# Designing a minibinder against a Listeria LytTR-type domain

The target is an HTH LytTR-type domain-containing protein from Listeria grayi.

Target sequence: MAAEINYIQAMTGHRNHVIVKTINAEHIISMNLTQVKKAVPSKYFFTGLKSYVINLQNISGLFPQRKAILFKNQDTLSADPRTIKKIQVYQSEMGMIQ

The site spans helix residues Ala2, Gln35, Val36, Lys38 and Ala39, strand residues Ile8 and Ile29, and loop residues Met1, Ile5, Ser30, Met31, Val40, Pro41 and Tyr44.

The starting minibinder has 78 residues: MKKELKNLLSPIKFIAYLVLGEGKSPEETIEKIFKVFPKKKFKKHKEEVKEVIKKYLEEKGEDPEEYLKEFEKKIKKN

Co-folded model of the target and the binder:
């Protein structure tokens, strides 16, 4: 279950709802992102963002200049360079491969 | 949105699946599930949670008995 998730995002305009993006689908759940952050395996999920929870194990590339996070299944998430750099710093601090 | 979006598990089911997938011991798994949600909420939905535990572990070829025993133990404490 968790390994299939690329990221979870807060649903704009819909308090207490998140979108769960898996390798093959999107799912909407009546939860807030704070509850999601408590539930995910903290070792593998980056919870340091306001609107996203990202599965670090499914990242295949971080491209600040393209404003993109690439996942192993070739899906992308658009993010500003500052957000992508936060992820890069966290991965470096945890000894993970870029 | 796709039809699959309406078939996603309830919040309680989603959390149970996440924690079960971590591969922790029965005690650790149940303890974490109860830390994430109030015990009161699980009492109201206890049969739903038990079914999720059973189904997930059976799909993995594992015996759910010890997990269900720990779940009942935690429920009875409250």
């Amino acid at each position: 279950m968790a390994a299939e998730i690329n990221y979870i995002q807060a649903m704009t305009g819909h308090r207490n709802h998140v979108i769960v993006k898996t390798i093959n689908a999107e799912h909407i759940i009546s939860m807030n992102l704070t509850q999601v952050k408590k539930a995910v395996p903290s070792k593998y999920f980056f919870t340091g963002l306001k609107s996203y929870v990202i599965n670090l194990q499914n990242i295949s590339g971080l491209f600040p200049q393209r404003k993109a996070i690439l996942f192993k299944n070739q899906d992308t998430l658009s993010a500003d360079p500052r957000t992508i750099k936060k992820i890069q710093v966290y991965q470096s601090e945890m000894g993970m491969i870029q | 949105m796709k039809k699959e979006l309406k078939n996603l598990l309830s919040p309680i089911k989603f959390i149970a699946y996440l924690v079960l997938g971590e591969g922790k011991s029965p005690e650790e798994t149940i303890e974490k599930i109860f830390k994430v949600f109030p015990k009161k909420k699980f009492k109201k939905h206890k049969e739903e949670v038990k079914e999720v535990i059973k189904k997930y572990l059976e799909e993995k070829g594992e015996d759910p008995e010890e997990y269900l025993k720990e779940f009942e133990k935690k429920i009875k404490k409250n």

All structures and outcomes here are computed predictions, not laboratory measurements. Each mutant is made from, and compared with, the best design so far, called the reference.

## 1. Pro11Gly

Problem: What does Pro11Gly, in the binder's first helix, do?

Solution: The mutant far outperforms the start in silico and becomes the reference. The starting design has no reliable placement, whereas Gly11 now grazes target Ser30 and Met31. Removing proline may relieve helix strain or make room for a closer approach.

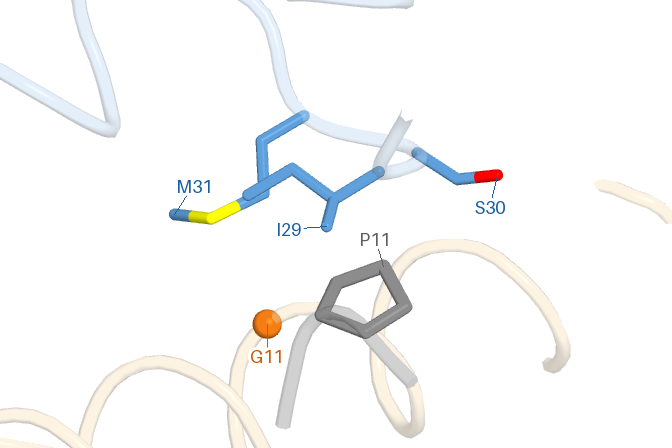
Pro11Gly is shown with the old residue gray, the new one orange, and target Ile29, Ser30 and Met31 blue. Here and below, any dashes link polar atoms that lie close in one sampled model; some don't hold up in repeat predictions, and the text doesn't count them.

## 2. Val36Glu

Problem: How does Val36Glu fare in the binder's second helix?

Solution: It is expected to reduce affinity sharply and is dropped. Binder Val36 rests against target Gln35, Lys38 and Ala39, but the mutant has no dependable binding mode. Despite the nearby lysine, this spot seems to favor compact nonpolar packing over a negative charge.

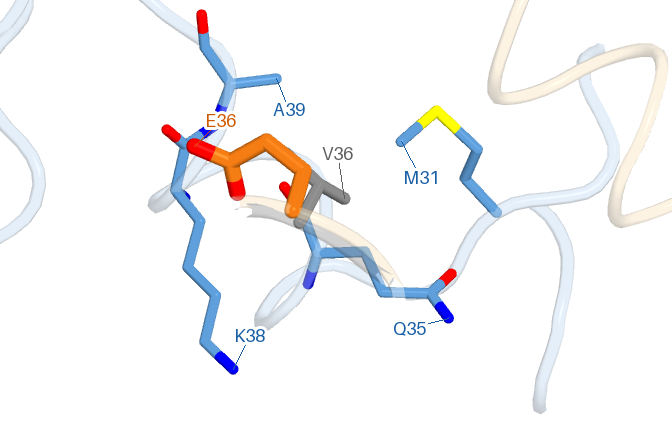
Val36Glu is overlaid on the reference pose beside target Met31, Gln35, Lys38 and Ala39.

## 3. Phe37Thr

Problem: What follows from Phe37Thr, in a binder loop?

Solution: This mutant underperforms badly in silico, so Phe37 stays. The ring lies against target Gln35, and with threonine the binder cannot be placed with confidence. A short side chain probably cannot cover the same surface.

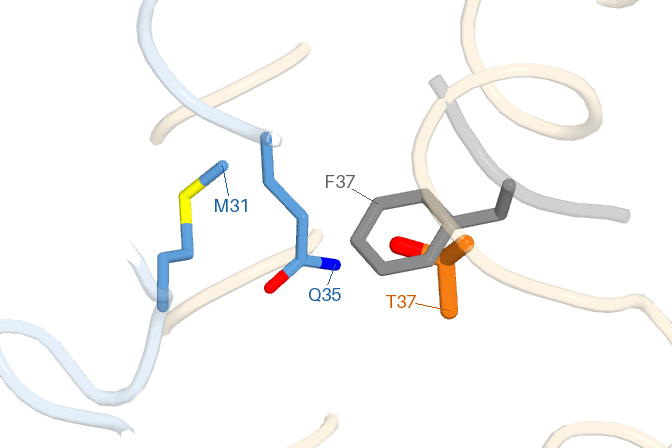
Phe37Thr appears with target Met31 and Gln35.

## 4. Phe14Trp

Problem: What happens when Phe14Trp enlarges a ring on the binder's first helix?

Solution: Predicted affinity falls steeply, and the reference stands. Phe14 nestles among target Ile5, Val20, Ile29, Met31 and Val36, while the tryptophan mutant finds no convincing pose. The double ring may be too bulky for this hydrophobic pocket.

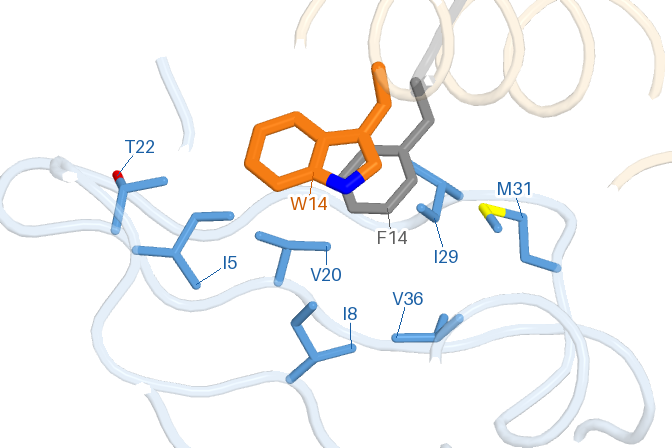
Phe14Trp is drawn among target residues including Ile5, Val20, Ile29, Met31 and Val36.

## 5. Phe37Glu

Problem: How does the binder's loop respond to Phe37Glu?

Solution: A large loss of affinity is expected, and the substitution is discarded. Packing against target Gln35 gives way to an uncertain placement. Glutamate could in principle hydrogen bond to glutamine, but this result and the threonine one suggest that a broad nonpolar face matters more.

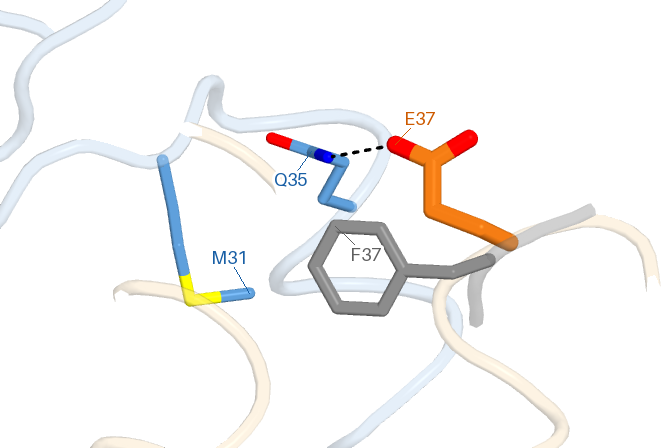
Phe37Glu is shown beside target Met31 and Gln35.

## 6. Leu18His

Problem: What is the effect of Leu18His, in the binder's first helix?

Solution: The mutant greatly underperforms in silico, and leucine is retained. Leu18 meets target Ala2, Ala39 and Val40, whereas histidine yields no reliable complex. Those nonpolar side chains offer a polar ring no hydrogen-bond partners, which may explain the loss.

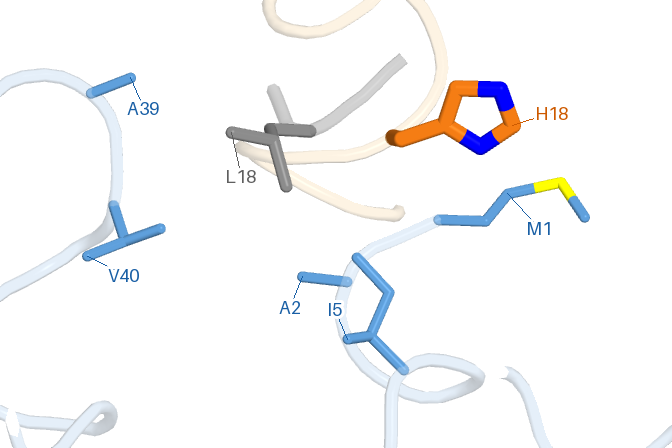
Leu18His appears with target Met1, Ala2, Ile5, Ala39 and Val40.

## 7. Val36Leu

Problem: What does Val36Leu change in the binder's second helix?

Solution: It is predicted to reduce affinity greatly and is set aside. Valine's fit against target Gln35, Lys38 and Ala39 is replaced by no trustworthy pose. Since both leucine and glutamate lose, valine's short, branched shape appears to matter beyond its hydrophobicity.

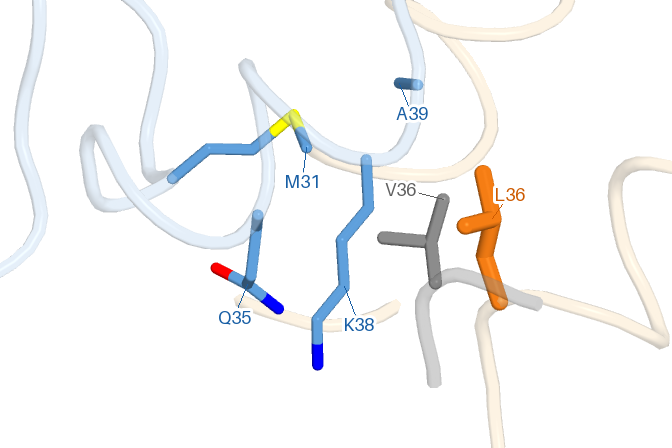
Val36Leu is drawn with target Met31, Gln35, Lys38 and Ala39.

## 8. Phe14Tyr

Problem: How does the binder fare when Phe14Tyr adds a hydroxyl?

Solution: It underperforms by a wide margin in silico, so Phe14 remains. Phenylalanine occupies the pocket around target Ile29, Met31 and Val36, but tyrosine leaves the docking unresolved. The hydroxyl may crowd the pocket or be buried without a partner.

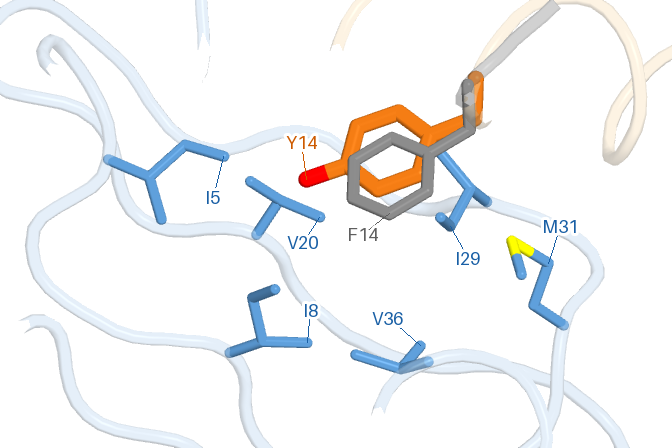
Phe14Tyr is shown among target Ile5, Ile8, Val20, Ile29, Met31 and Val36.

## 9. Ser10Gln

Problem: What comes of Ser10Gln, in the binder's first helix?

Solution: Affinity is expected to drop, and serine is kept. Ser10 touches target Ser30 and hydrogen bonds to its backbone. Glutamine keeps that bond but packs against target Ile29 instead, while binder Asn7 gains a hydrogen bond to target Ser30. These contacts do not explain the decline.

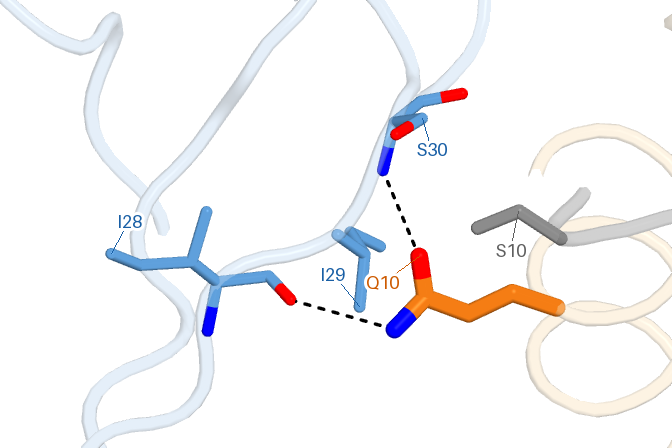
Ser10Gln appears beside target Ile28, Ile29 and Ser30.

## 10. Glu22Asp

Problem: What happens when Glu22Asp shortens an acidic side chain on the binder's first helix?

Solution: The mutant roughly matches the reference in silico and is not adopted. Glu22 only brushes target Ala2, and aspartate makes no lasting contact, so that light touch seems to contribute little.

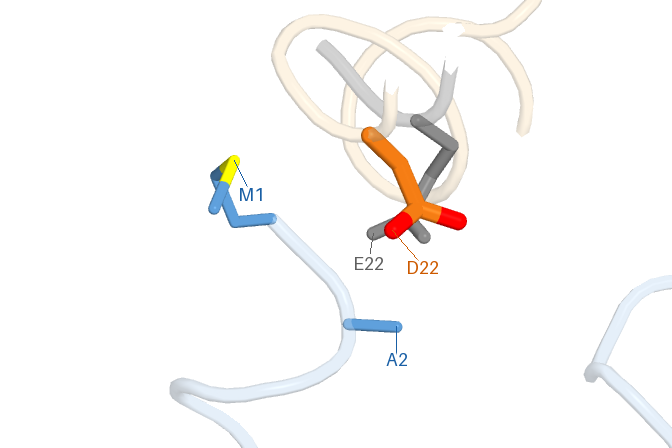
Glu22Asp is drawn with target Met1 and Ala2.

## 11. Phe14Thr

Problem: How does the binder respond to the smaller side chain of Phe14Thr?

Solution: A steep reduction in affinity is predicted, and the reference is unchanged. Without the ring that meets target Ile5, Val20, Ile29, Met31 and Val36, no clear pose emerges. Threonine probably underfills the pocket. Together with tryptophan and tyrosine, it suggests a need for both phenylalanine's size and its nonpolar character.

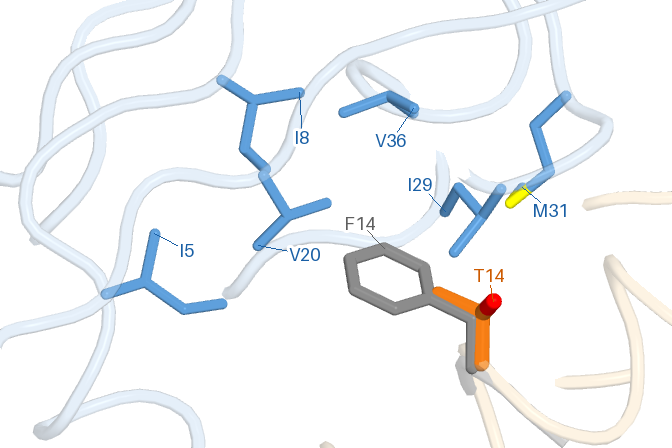
Phe14Thr is overlaid on the reference pose among target Ile5, Ile8, Val20, Ile29, Met31 and Val36.

## 12. Tyr17Asn

Problem: What does Tyr17Asn do in the binder's first helix?

Solution: It is expected to enhance affinity greatly, and this mutant becomes the reference. Tyr17 lies against target Met1 and Ile5 and hydrogen bonds to target Glu4 and the Met1 backbone. Asparagine keeps only the Met1 packing.

Elsewhere, binder Lys6 now meets target Ser30, and binder Asn7 hydrogen bonds to target Gln35 and the Ser30 backbone. Binder Phe14 loses target Ile5 and Val20. The smaller residue may let the helix settle differently, trading local contacts for more useful ones along its length.

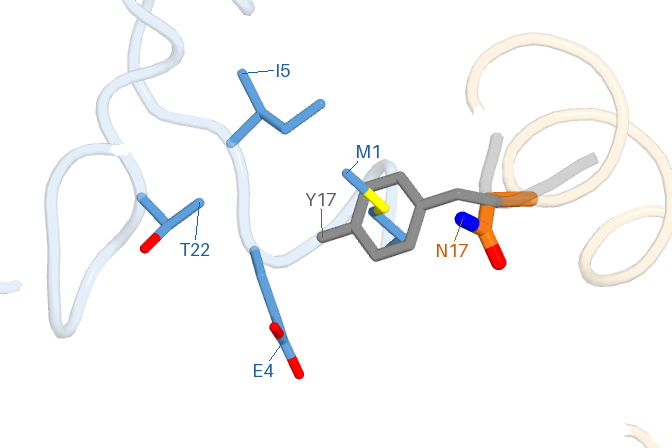
Tyr17Asn is shown with target Met1, Glu4, Ile5 and Thr22.

## 13. Lys3Ser

Problem: What is the effect of Lys3Ser, near the binder's N-terminus?

Solution: Predicted affinity is about the same, and Lys3 stays. Neither residue holds a steady contact with the target, consistent with a position outside the interface.

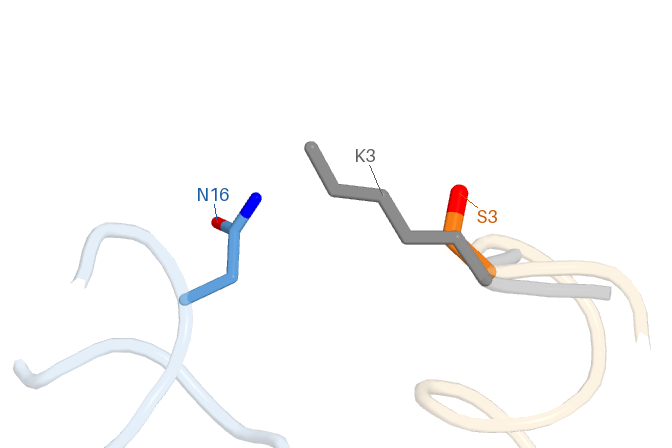
Lys3Ser appears with target Asn16.

## 14. Val19Asn

Problem: How does Val19Asn fare in the binder's first helix?

Solution: The mutant outperforms the reference in silico and replaces it. Neither valine nor asparagine steadily touches the target. Binder Glu22 gains packing against target Pro41, while binder Asn17 loosens from target Met1. Target Ala39 loses its packing with binder Leu18 and its backbone hydrogen bond from binder Lys32. The benefit is presumably indirect, and the contacts do not settle its cause.

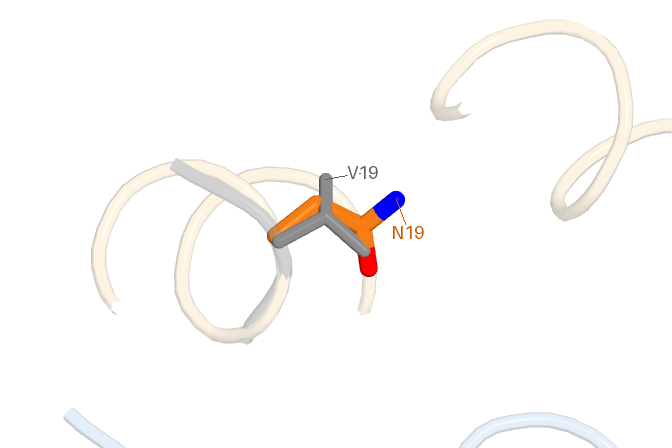
Val19Asn is shown with no target residue close enough to draw.

## 15. Lys6Arg

Problem: What follows from Lys6Arg, which keeps a positive charge on the binder's first helix?

Solution: The two designs are about level in silico, so lysine is retained. Both side chains rest against target Ser30, suggesting that either long, basic residue serves here.

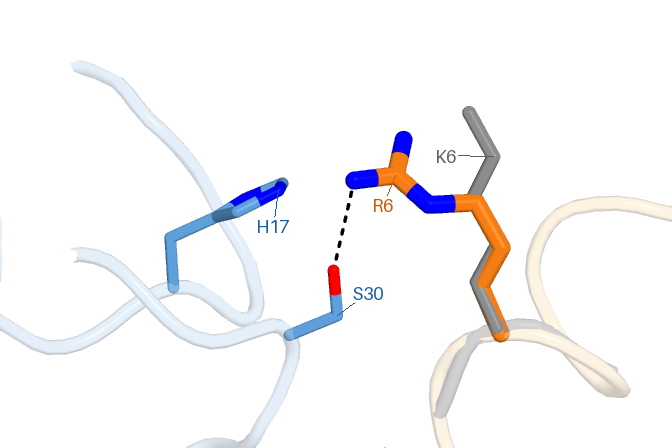
Lys6Arg is drawn beside target His17 and Ser30.

## 16. Asn17Tyr

Problem: With binder Asn19 in place, what does the reversal Asn17Tyr do?

Solution: It is expected to reduce affinity and is not kept. Asn17 only skims target Met1, whereas tyrosine packs against target Met1 and Ile5 and hydrogen bonds to the Met1 backbone. Binder Asn7, Phe14 and Ile15 gain packing with target Ser30, Val20 and Met31, respectively.

However, binder Asn7 loses its hydrogen bonds to target Gln35 and the Ser30 backbone, and binder Ser10 no longer packs against target Ser30. As with Tyr17Asn, those hydrogen bonds may be worth more than the ring's contacts.

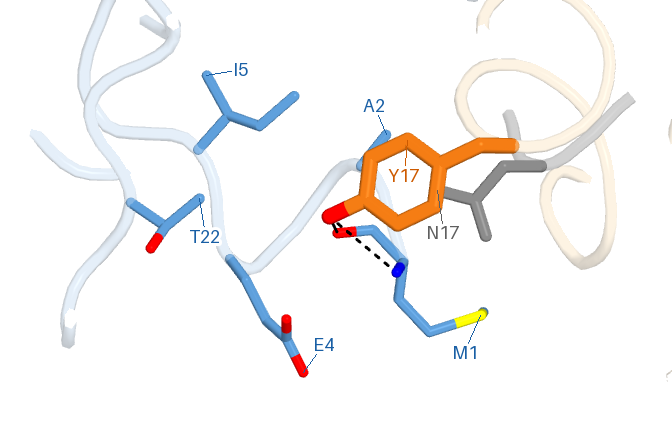
Asn17Tyr appears with target Met1, Ala2, Glu4, Ile5 and Thr22.

## 17. Asn17Trp

Problem: How does Asn17Trp fare at the same binder position?

Solution: The mutant underperforms in silico, leaving Asn17 in place. Tryptophan turns a glancing contact with target Met1 into packing against Met1 and Ile5, but binder Phe14 loses target Val36. Like tyrosine, this large ring may gain local contact at the expense of how the rest of the helix sits.

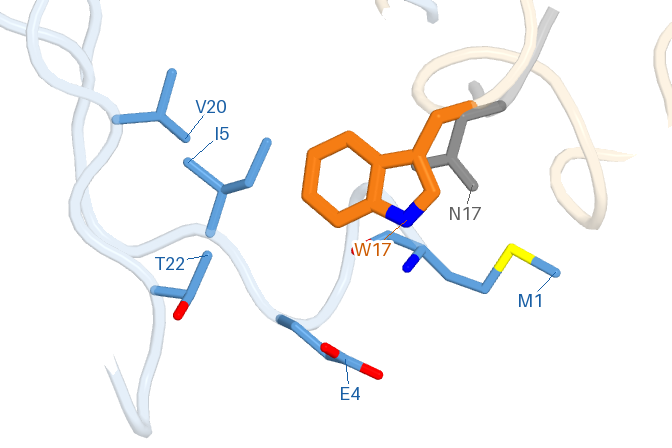
Asn17Trp is shown with target Met1, Glu4, Ile5, Val20 and Thr22.

## What does this target want from a binder?

The best design is mutant 14, which carries Pro11Gly, Tyr17Asn and Val19Asn. It far outperforms the start in silico and has a confidently predicted interface.

Final sequence: MKKELKNLLSGIKFIANLNLGEGKSPEETIEKIFKVFPKKKFKKHKEEVKEVIKKYLEEKGEDPEEYLKEFEKKIKKN

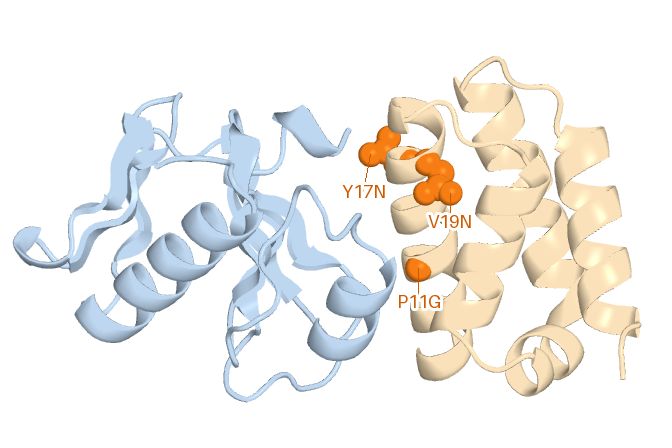
The final complex shows the target in pale blue and the binder in pale orange, with side chains that differ from the start as orange spheres.

The predictions favor a closely fitted nonpolar core. Binder Phe14 sits among target Ile8, Ile29, Met31, Val36, Ala39 and Val40. Beside it, binder Ile15 meets target Ala39, and binder Leu18 meets target Ala2 and Val40. The binder's compact Val36 covers target Gln35, Lys38 and Ala39, and its aromatic Phe37 also rests on Gln35.

Polar residues border this core. Binder Asn7 hydrogen bonds to target Gln35 and the Ser30 backbone, and binder Lys32 to the backbone of target Lys38. Binder Ser10 and a lysine or arginine at position 6 lie against target Ser30, while binder Glu22 reaches target Pro41.

In the binder, the predictions also prefer glycine to proline at 11, asparagine to large aromatics at 17, and asparagine to valine at 19. They disfavor resizing Phe14 or adding polarity to it, histidine at 18, threonine or glutamate at 37, longer side chains at 36, and glutamine at 10.